Editing a minibinder against Nep1

The target is the ribosomal RNA small subunit methyltransferase Nep1 from Ignisphaera: MSLSIILAESALELIPKELHDNPIIIRSARKRNKRPSEMLLDISLHYKAMKFLPLWYKRGRPDIIHISLLNILSSPLNYEGMVNVYIHTFSNIVIFIDPKTRIPKNYNRFVGLIEQLLTIGRVPPDSDKPLMWIKSSSISDLVKDIGCSDVILMHEEGEFLSPYRLGKLIAGKIFSNENICIVVGGFQRGDFSEETIKIATKRISIYRKSLPTWIVVDRVIGGVEEALGIYRKTHIF

The starting binder has 69 residues: SDEELIRQFFQFERQYYQYFYGSGDKEEFVELFKDFAESEGFTEDDVEFLAEFMKDYFGIDLSDFDFFR

A model of the two together, with the target as the first chain:
């Protein structure tokens, strides 16, 4: 039984090699006593240096992933052990996250955690059973490795389904012991790659306008929680 | 600093998301941005920096509007 949420083409990466000699990047790294190769690309710090990178507007937004993970990992659905979250990055790194992982609420601490993860490959670095670890993987290989029987791409131009109806659809797949994968863009600007579009078995929109990643994720989870009767399982009534 | 400006601007983006990604009224957006800039105490240089950033990142061109009156 599994719902998998994939934050795809996420704006989360260490500073690319092309920028390592840029004076802005070098000064930024020095302030943090780090090498450029160990520092997370962040448009709030690196805008002037990064705006000439290919697809720069899809990149350097760790805040999107931070907010989204806080929402997913604190959800009732996650507490019930019914969701798996994966981060597929712009640079084809997949981050695997134990559902018990506690993401720092402080943004700068989150950045430090991800820098350690991407530099070392796991967190904690000395643990036999890390809470977070990485693998080089395309989105296509990730979907195949999960064994997704259905891949729903959340897309503003997709077929409309309310969070309620989408929750019912997902719950139906879970009850049939199918692995359903929900793909949400881990970026706010730009388009999905052709690869990501091609793996989708269905494209769905929950609203007629673009929504932030963390809102889309929250509405999908909420719909599934209602359809699975998660709230009614408490004995508080 | 420029870093602080962009982080503060993303708070504004979250609050007024429909004006960046929807069909919000451009003149209403300008008034909201002026209010934001005034409340944060942005200088003329700060506003010029953010206007450049809005054009580069969001494709929002505010050159037709006078922010300094």

The site on Nep1 combines helical residues, including Ile43, Tyr47, Asp63 and Trp214, with loops carrying Arg61, Gln188, Arg189 and the stretch from Tyr207 to Pro212. Every structure and binding outcome here is computed, and none is measured. Edits always refer to the binder.

Problem: The binder's Gln8 has no steady contact, while its Arg14 packs on the target's Ile67 and Trp214. Does Q8A+R14K improve predicted binding over the start?

Solution: Yes, it improves, and this mutant becomes the running best. Lys14 keeps that packing and adds a salt bridge to the target's Asp63, despite the like charge of Arg61 nearby. Ala8 makes no steady contact, so the bridge is the likelier cause.

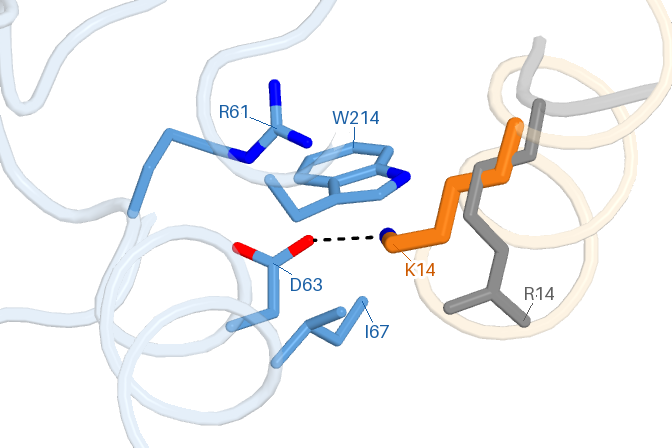
R14K beside target Arg61, Asp63, Ile67 and Trp214, with the old side chain gray, the new one orange and the target's residues blue. Each close-up shows one of several predicted models, with close polar atoms joined by dashes; the description keeps to bonds found in a majority of the models.

Problem: The binder's Tyr17 hydrogen-bonds to the target's Gln188, Ser210 and Leu211 backbone, and packs along Ser210 to Pro212. Its Tyr21 rests on Gln188 and Arg189. Does Y17L+Y21T compromise predicted recognition?

Solution: Yes, severely. Leu17 keeps only the packing on Leu211 and Pro212, and Thr21 touches only Ser210. Smaller side chains probably cover these loops less well than aromatic rings.

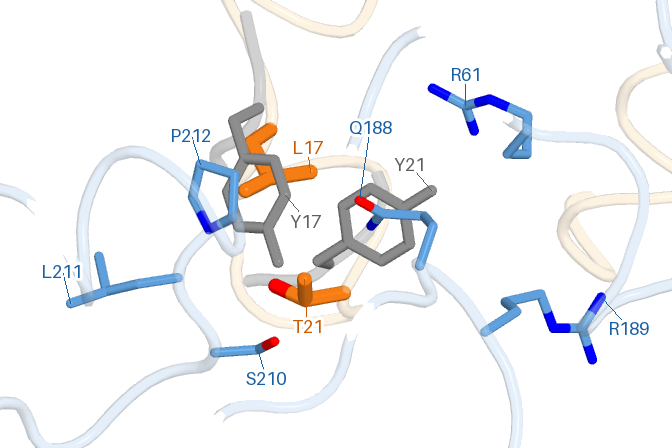
Y17L+Y21T with target Gln188, Arg189, Ser210, Leu211 and Pro212.

Problem: The binder's Glu13 forms a salt bridge with the target's Arg61, and Tyr17 lies on the Leu211 loop. Is E13L+Y17A predicted to beat the running best?

Solution: No, it is a large step backward, with no reliable bound structure. Losing a charge pair and a ring together may remove too much support.

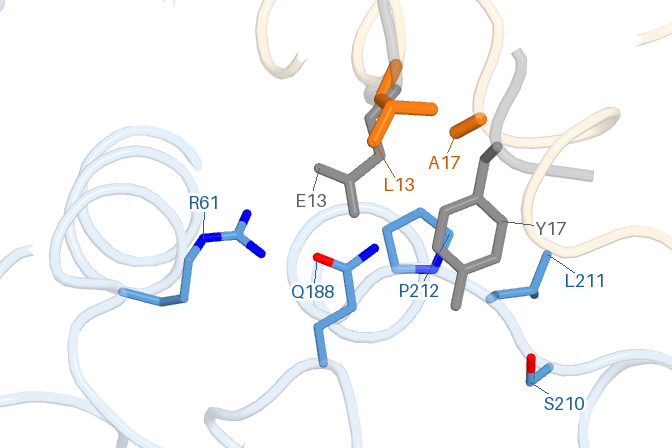
E13L+Y17A with target Arg61, Gln188, Ser210, Leu211 and Pro212.

Problem: Binder Lys14 pairs with target Asp63, and Tyr17 hydrogen-bonds to the loops. Does K14Y+Y17M improve predicted binding?

Solution: No, it declines sharply. Tyr14 hydrogen-bonds to the target's Arg61 and Asp63, but the salt bridges from both positions 13 and 14 disappear. Met17 packs on Leu211 and Pro212, though it may be a poor substitute for a ring.

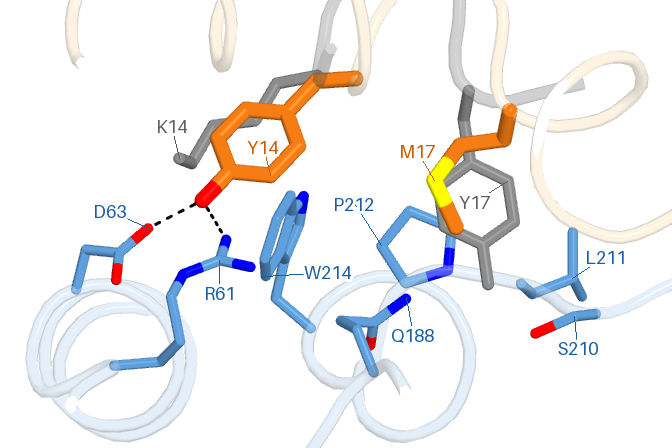
K14Y+Y17M with target Arg61, Asp63, Leu211, Pro212 and Trp214.

Problem: The binder's Phe10 and Phe53 both pack on the target's Ile43, and also on Arg61 and Tyr47 respectively. Does F10L+F53N compromise predicted recognition?

Solution: Yes, badly, and the binder cannot be placed with confidence. The two rings plausibly form a hydrophobic cover that leucine and polar asparagine cannot reproduce.

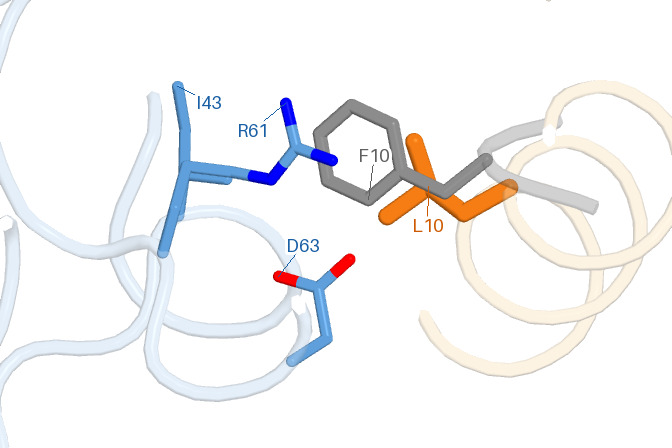
F10L with target Ile43, Arg61 and Asp63.

Problem: Binder Glu52 forms salt bridges with target Lys48 and Lys51, and Phe53 packs on Ile43 and Tyr47. Is E52R+F53I a predicted improvement?

Solution: No, it is a step backward. Arg52 loses both bridges and only grazes Tyr47, while Ile53 keeps Tyr47 but loses Ile43. Either the reversed charge or the reduced packing could be responsible.

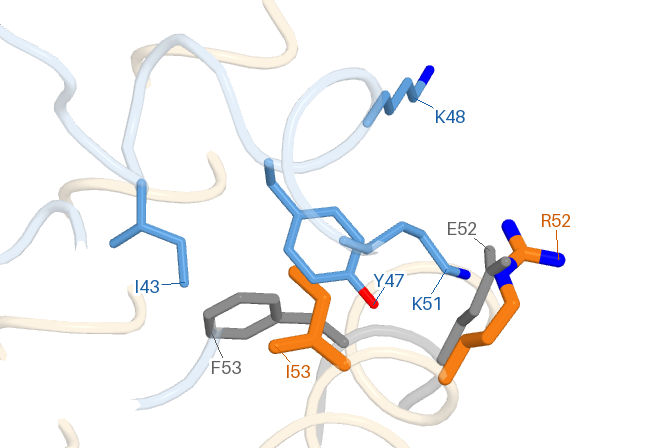
E52R+F53I with target Ile43, Tyr47, Lys48 and Lys51.

Problem: The binder's Tyr16 has no steady contact. Its Tyr57 packs on the target's Ile43, Trp56, Tyr57 and Arg189, and hydrogen-bonds to Arg61. Does Y16N+Y57F improve predicted binding?

Solution: No, it falls steeply. Phe57 keeps most of the packing, and Asn16 stays out of contact. With the hydroxyl goes the hydrogen bond to Arg61, which is the likely cost.

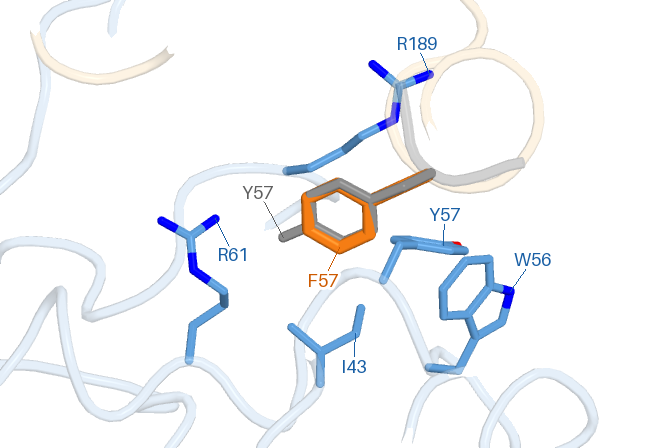
Y57F with target Ile43, Trp56, Tyr57, Arg61 and Arg189.

Problem: Binder Glu13 pairs with target Arg61, and Phe49 packs on Tyr47. Does E13F+F49Y compromise predicted recognition?

Solution: Yes, heavily, and no dependable complex emerges. Phenylalanine cannot form a salt bridge, which may explain it, though the hydroxyl added at 49 could also contribute.

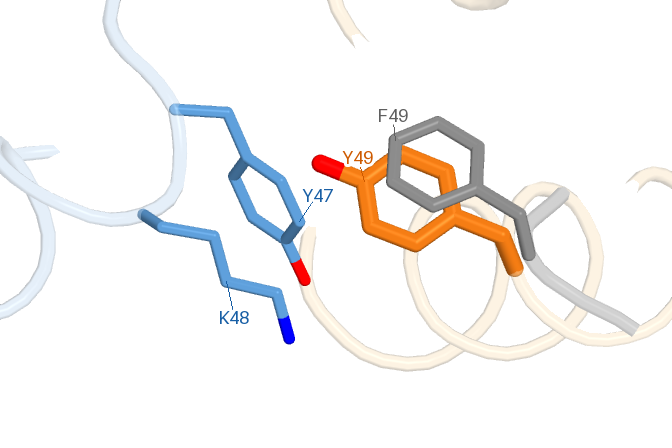
F49Y with target Tyr47 and Lys48.

Problem: The binder's Tyr17 and Tyr57 hydrogen-bond to the target's Leu211 loop and Arg61 respectively. Is Y17V+Y57F predicted to improve on the running best?

Solution: No, it is far worse, and its placement is uncertain. Both positions have featured in earlier losses, and removing a ring at one and a hydroxyl at the other may compound the damage.

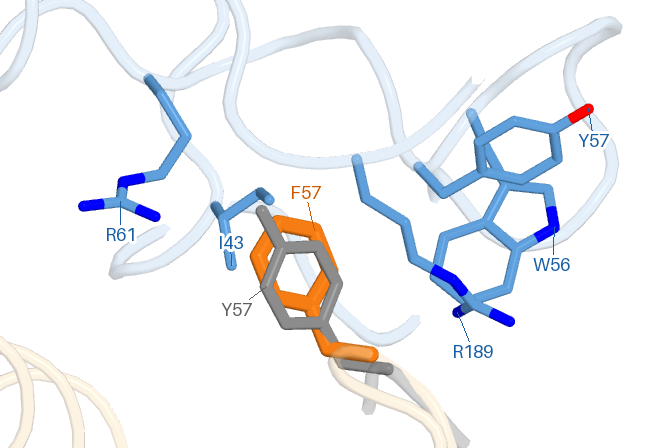
Y57F with target Ile43, Trp56, Tyr57, Arg61 and Arg189.

Problem: The binder's Phe10 and Tyr57 each contact the target's Ile43 and Arg61. Does F10Y+Y57L improve predicted binding?

Solution: No, it drops sharply, leaving no trustworthy pose. Leu57 offers neither ring nor hydroxyl, and a hydroxyl at 10 may not compensate.

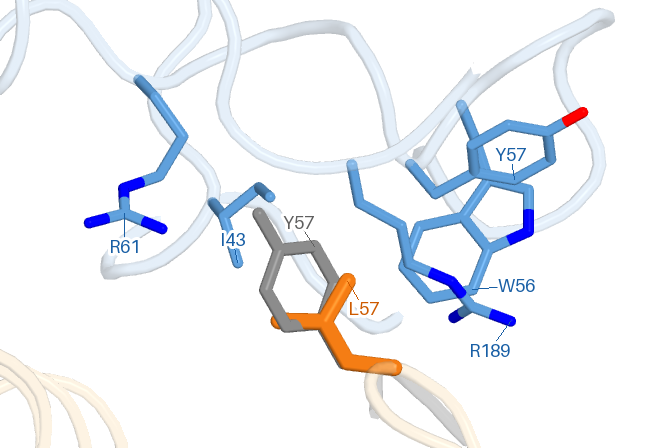
Y57L with target Ile43, Trp56, Tyr57, Arg61 and Arg189.

Problem: Binder Arg7 packs on target Tyr107 and hydrogen-bonds to Asn108, while Tyr21 rests on Gln188 and Arg189. Does R7Y+Y21F compromise predicted recognition?

Solution: Yes, greatly. Phe21 preserves its packing, but Tyr7 only brushes Ser44 and Tyr107. That points toward the loss of arginine's long, polar reach.

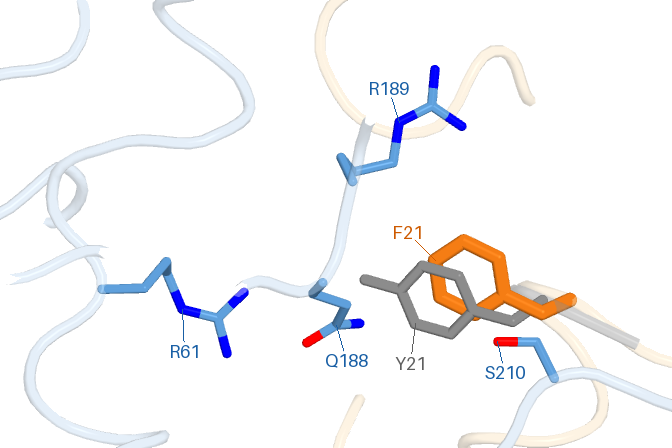
Y21F with target Arg61, Gln188, Arg189 and Ser210.

Problem: The binder's Ile6 packs on the target's Ser44 and Tyr47, and Tyr17 both packs and hydrogen-bonds at the Leu211 loop. Is I6L+Y17W a predicted improvement?

Solution: Yes, and it becomes the running best. Leu6 touches only Ser44. Trp17 gives up the hydrogen bonds but packs on Leu211, Pro212 and now Ile215. Broad aromatic coverage seems to matter more here than those bonds, although Leu6 may share the credit.

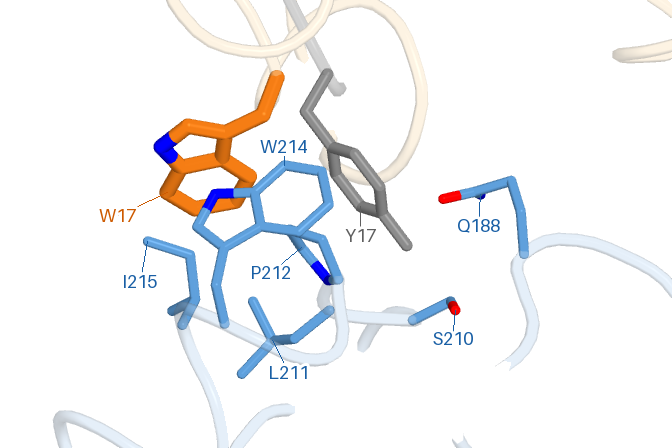
Y17W with target Gln188, Ser210, Leu211, Pro212, Trp214 and Ile215.

Problem: Binder Leu6 touches target Ser44, and Glu13 pairs with Arg61 while sitting near the like-charged Asp63. Does L6Y+E13V improve predicted binding?

Solution: No, it declines sharply. Tyr6 adds packing on Tyr47, but Val13 has no steady contact and the binder's Lys14 loses its bridge to Asp63. The two charge pairs may support each other.

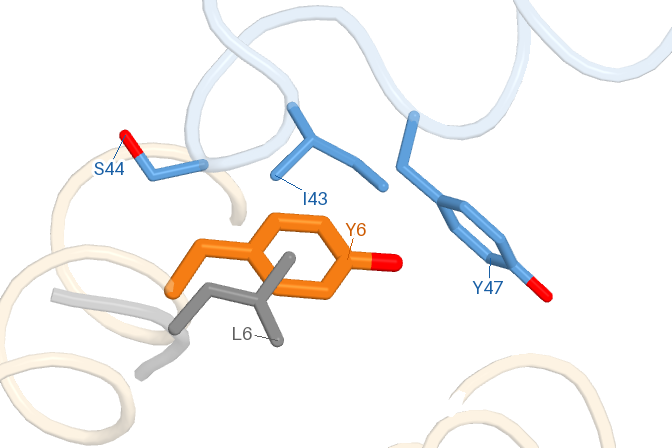
L6Y with target Ile43, Ser44 and Tyr47.

Problem: The binder's Phe9 has no steady contact, and Gly22 skims the target's Lys209 and Ser210. Does F9L+G22V compromise predicted recognition?

Solution: No, recognition improves, and both edits are carried forward. Val22 packs on Tyr207 and Lys209, while Leu9 stays off the interface. Adding a small hydrophobic side chain where glycine had none is the likelier benefit.

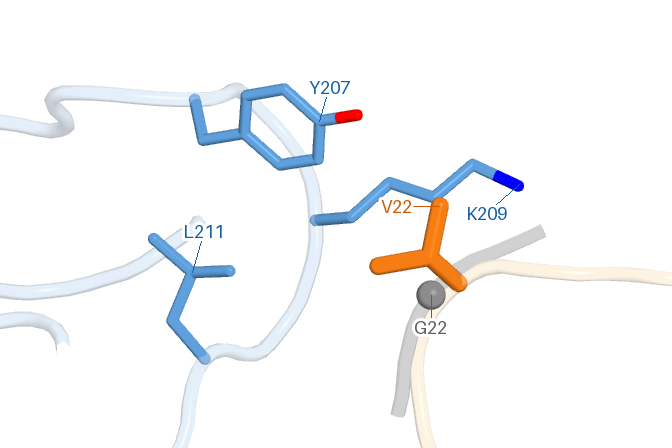
G22V with target Tyr207, Lys209 and Leu211.

Problem: Binder Leu6 rests on target Ser44, and Glu13 bridges to Arg61. Is L6I+E13A predicted to beat the running best?

Solution: No, it is a large step backward. Ile6 regains Tyr47, but Ala13 makes no steady contact. Isoleucine served at 6 in earlier designs, so suspicion falls on the missing glutamate.

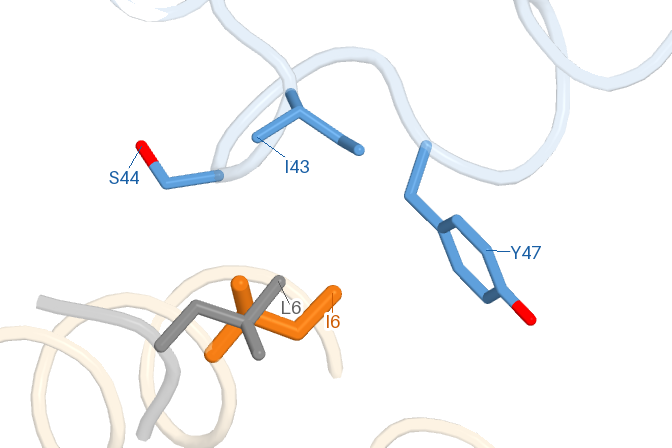
L6I with target Ile43, Ser44 and Tyr47.

Problem: The binder's Arg7 reaches the target's Tyr107 and Asn108, and Glu13 pairs with Arg61. Does R7L+E13L improve predicted binding?

Solution: No, it falls steeply. Leu7 packs on Ser44 instead, and Leu13 finds no steady partner. Hydrophobic side chains appear unable to replace these polar links.

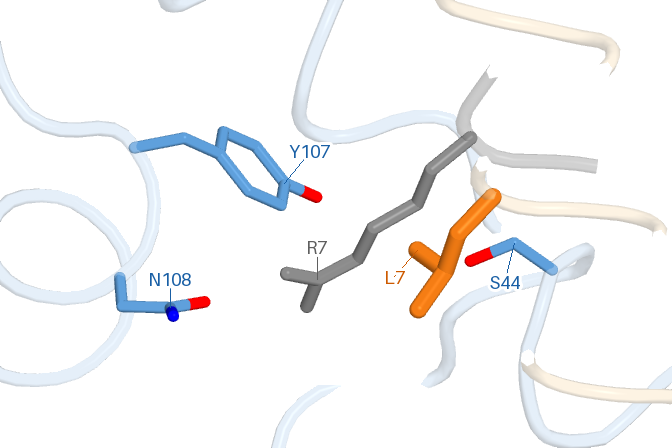
R7L with target Ser44, Tyr107 and Asn108.

Problem: Binder Tyr16 has no steady contact, and Phe58 just grazes target Arg189. Does Y16N+F58Y compromise predicted recognition?

Solution: No, it is about the same, and the running best stays. Asn16 remains out of contact, and Tyr58 only brushes Arg61 and Arg189. The tolerance of Y16N here suggests that Y57F drove the earlier loss with Y16N+Y57F.

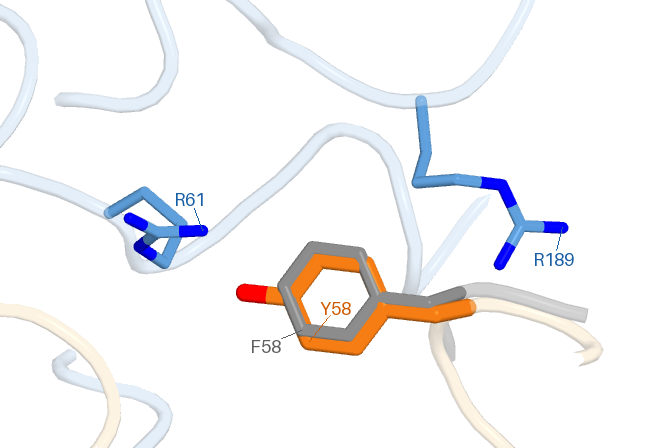
F58Y with target Arg61 and Arg189.

The best design overall carries I6L+Q8A+F9L+R14K+Y17W+G22V, and is predicted to bind far better than the start, with a confidently modelled interface: SDEELLRALFQFEKQYWQYFYVSGDKEEFVELFKDFAESEGFTEDDVEFLAEFMKDYFGIDLSDFDFFR

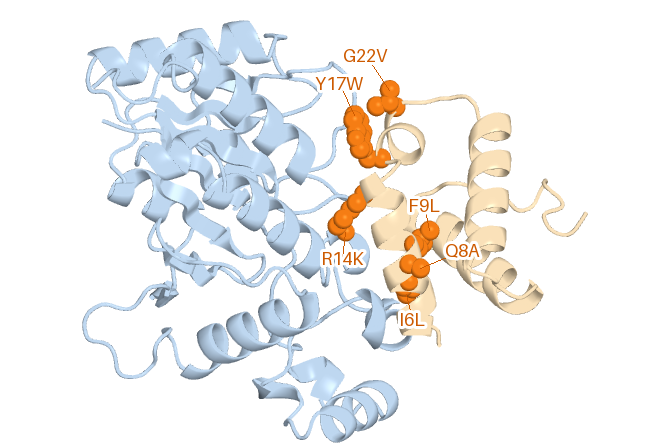
The final complex, with the target pale blue, the binder pale orange and the side chains that differ from the start as orange spheres.

Since edits came in pairs, single-position preferences are inferences. The predictions favor a binder that answers the target's Arg61 and Asp63 with glutamate at 13 and lysine at 14. They favor phenylalanines at 10 and 53 over the target's Ile43, tyrosine at 57 to hydrogen-bond with Arg61, and arginine at 7 to reach Asn108. Along the target's stretch from Tyr207 to Ile215, they favor a large aromatic at binder position 17, preferably tryptophan, and a small hydrophobic residue such as valine at 22.

The changes to avoid, by the same predictions, are hydrophobic replacements for the binder's Glu13, nonaromatic side chains at 17, loss of the hydroxyl at 57, replacement of Arg7, and probably a positive charge at 52, facing the target's Lys48 and Lys51.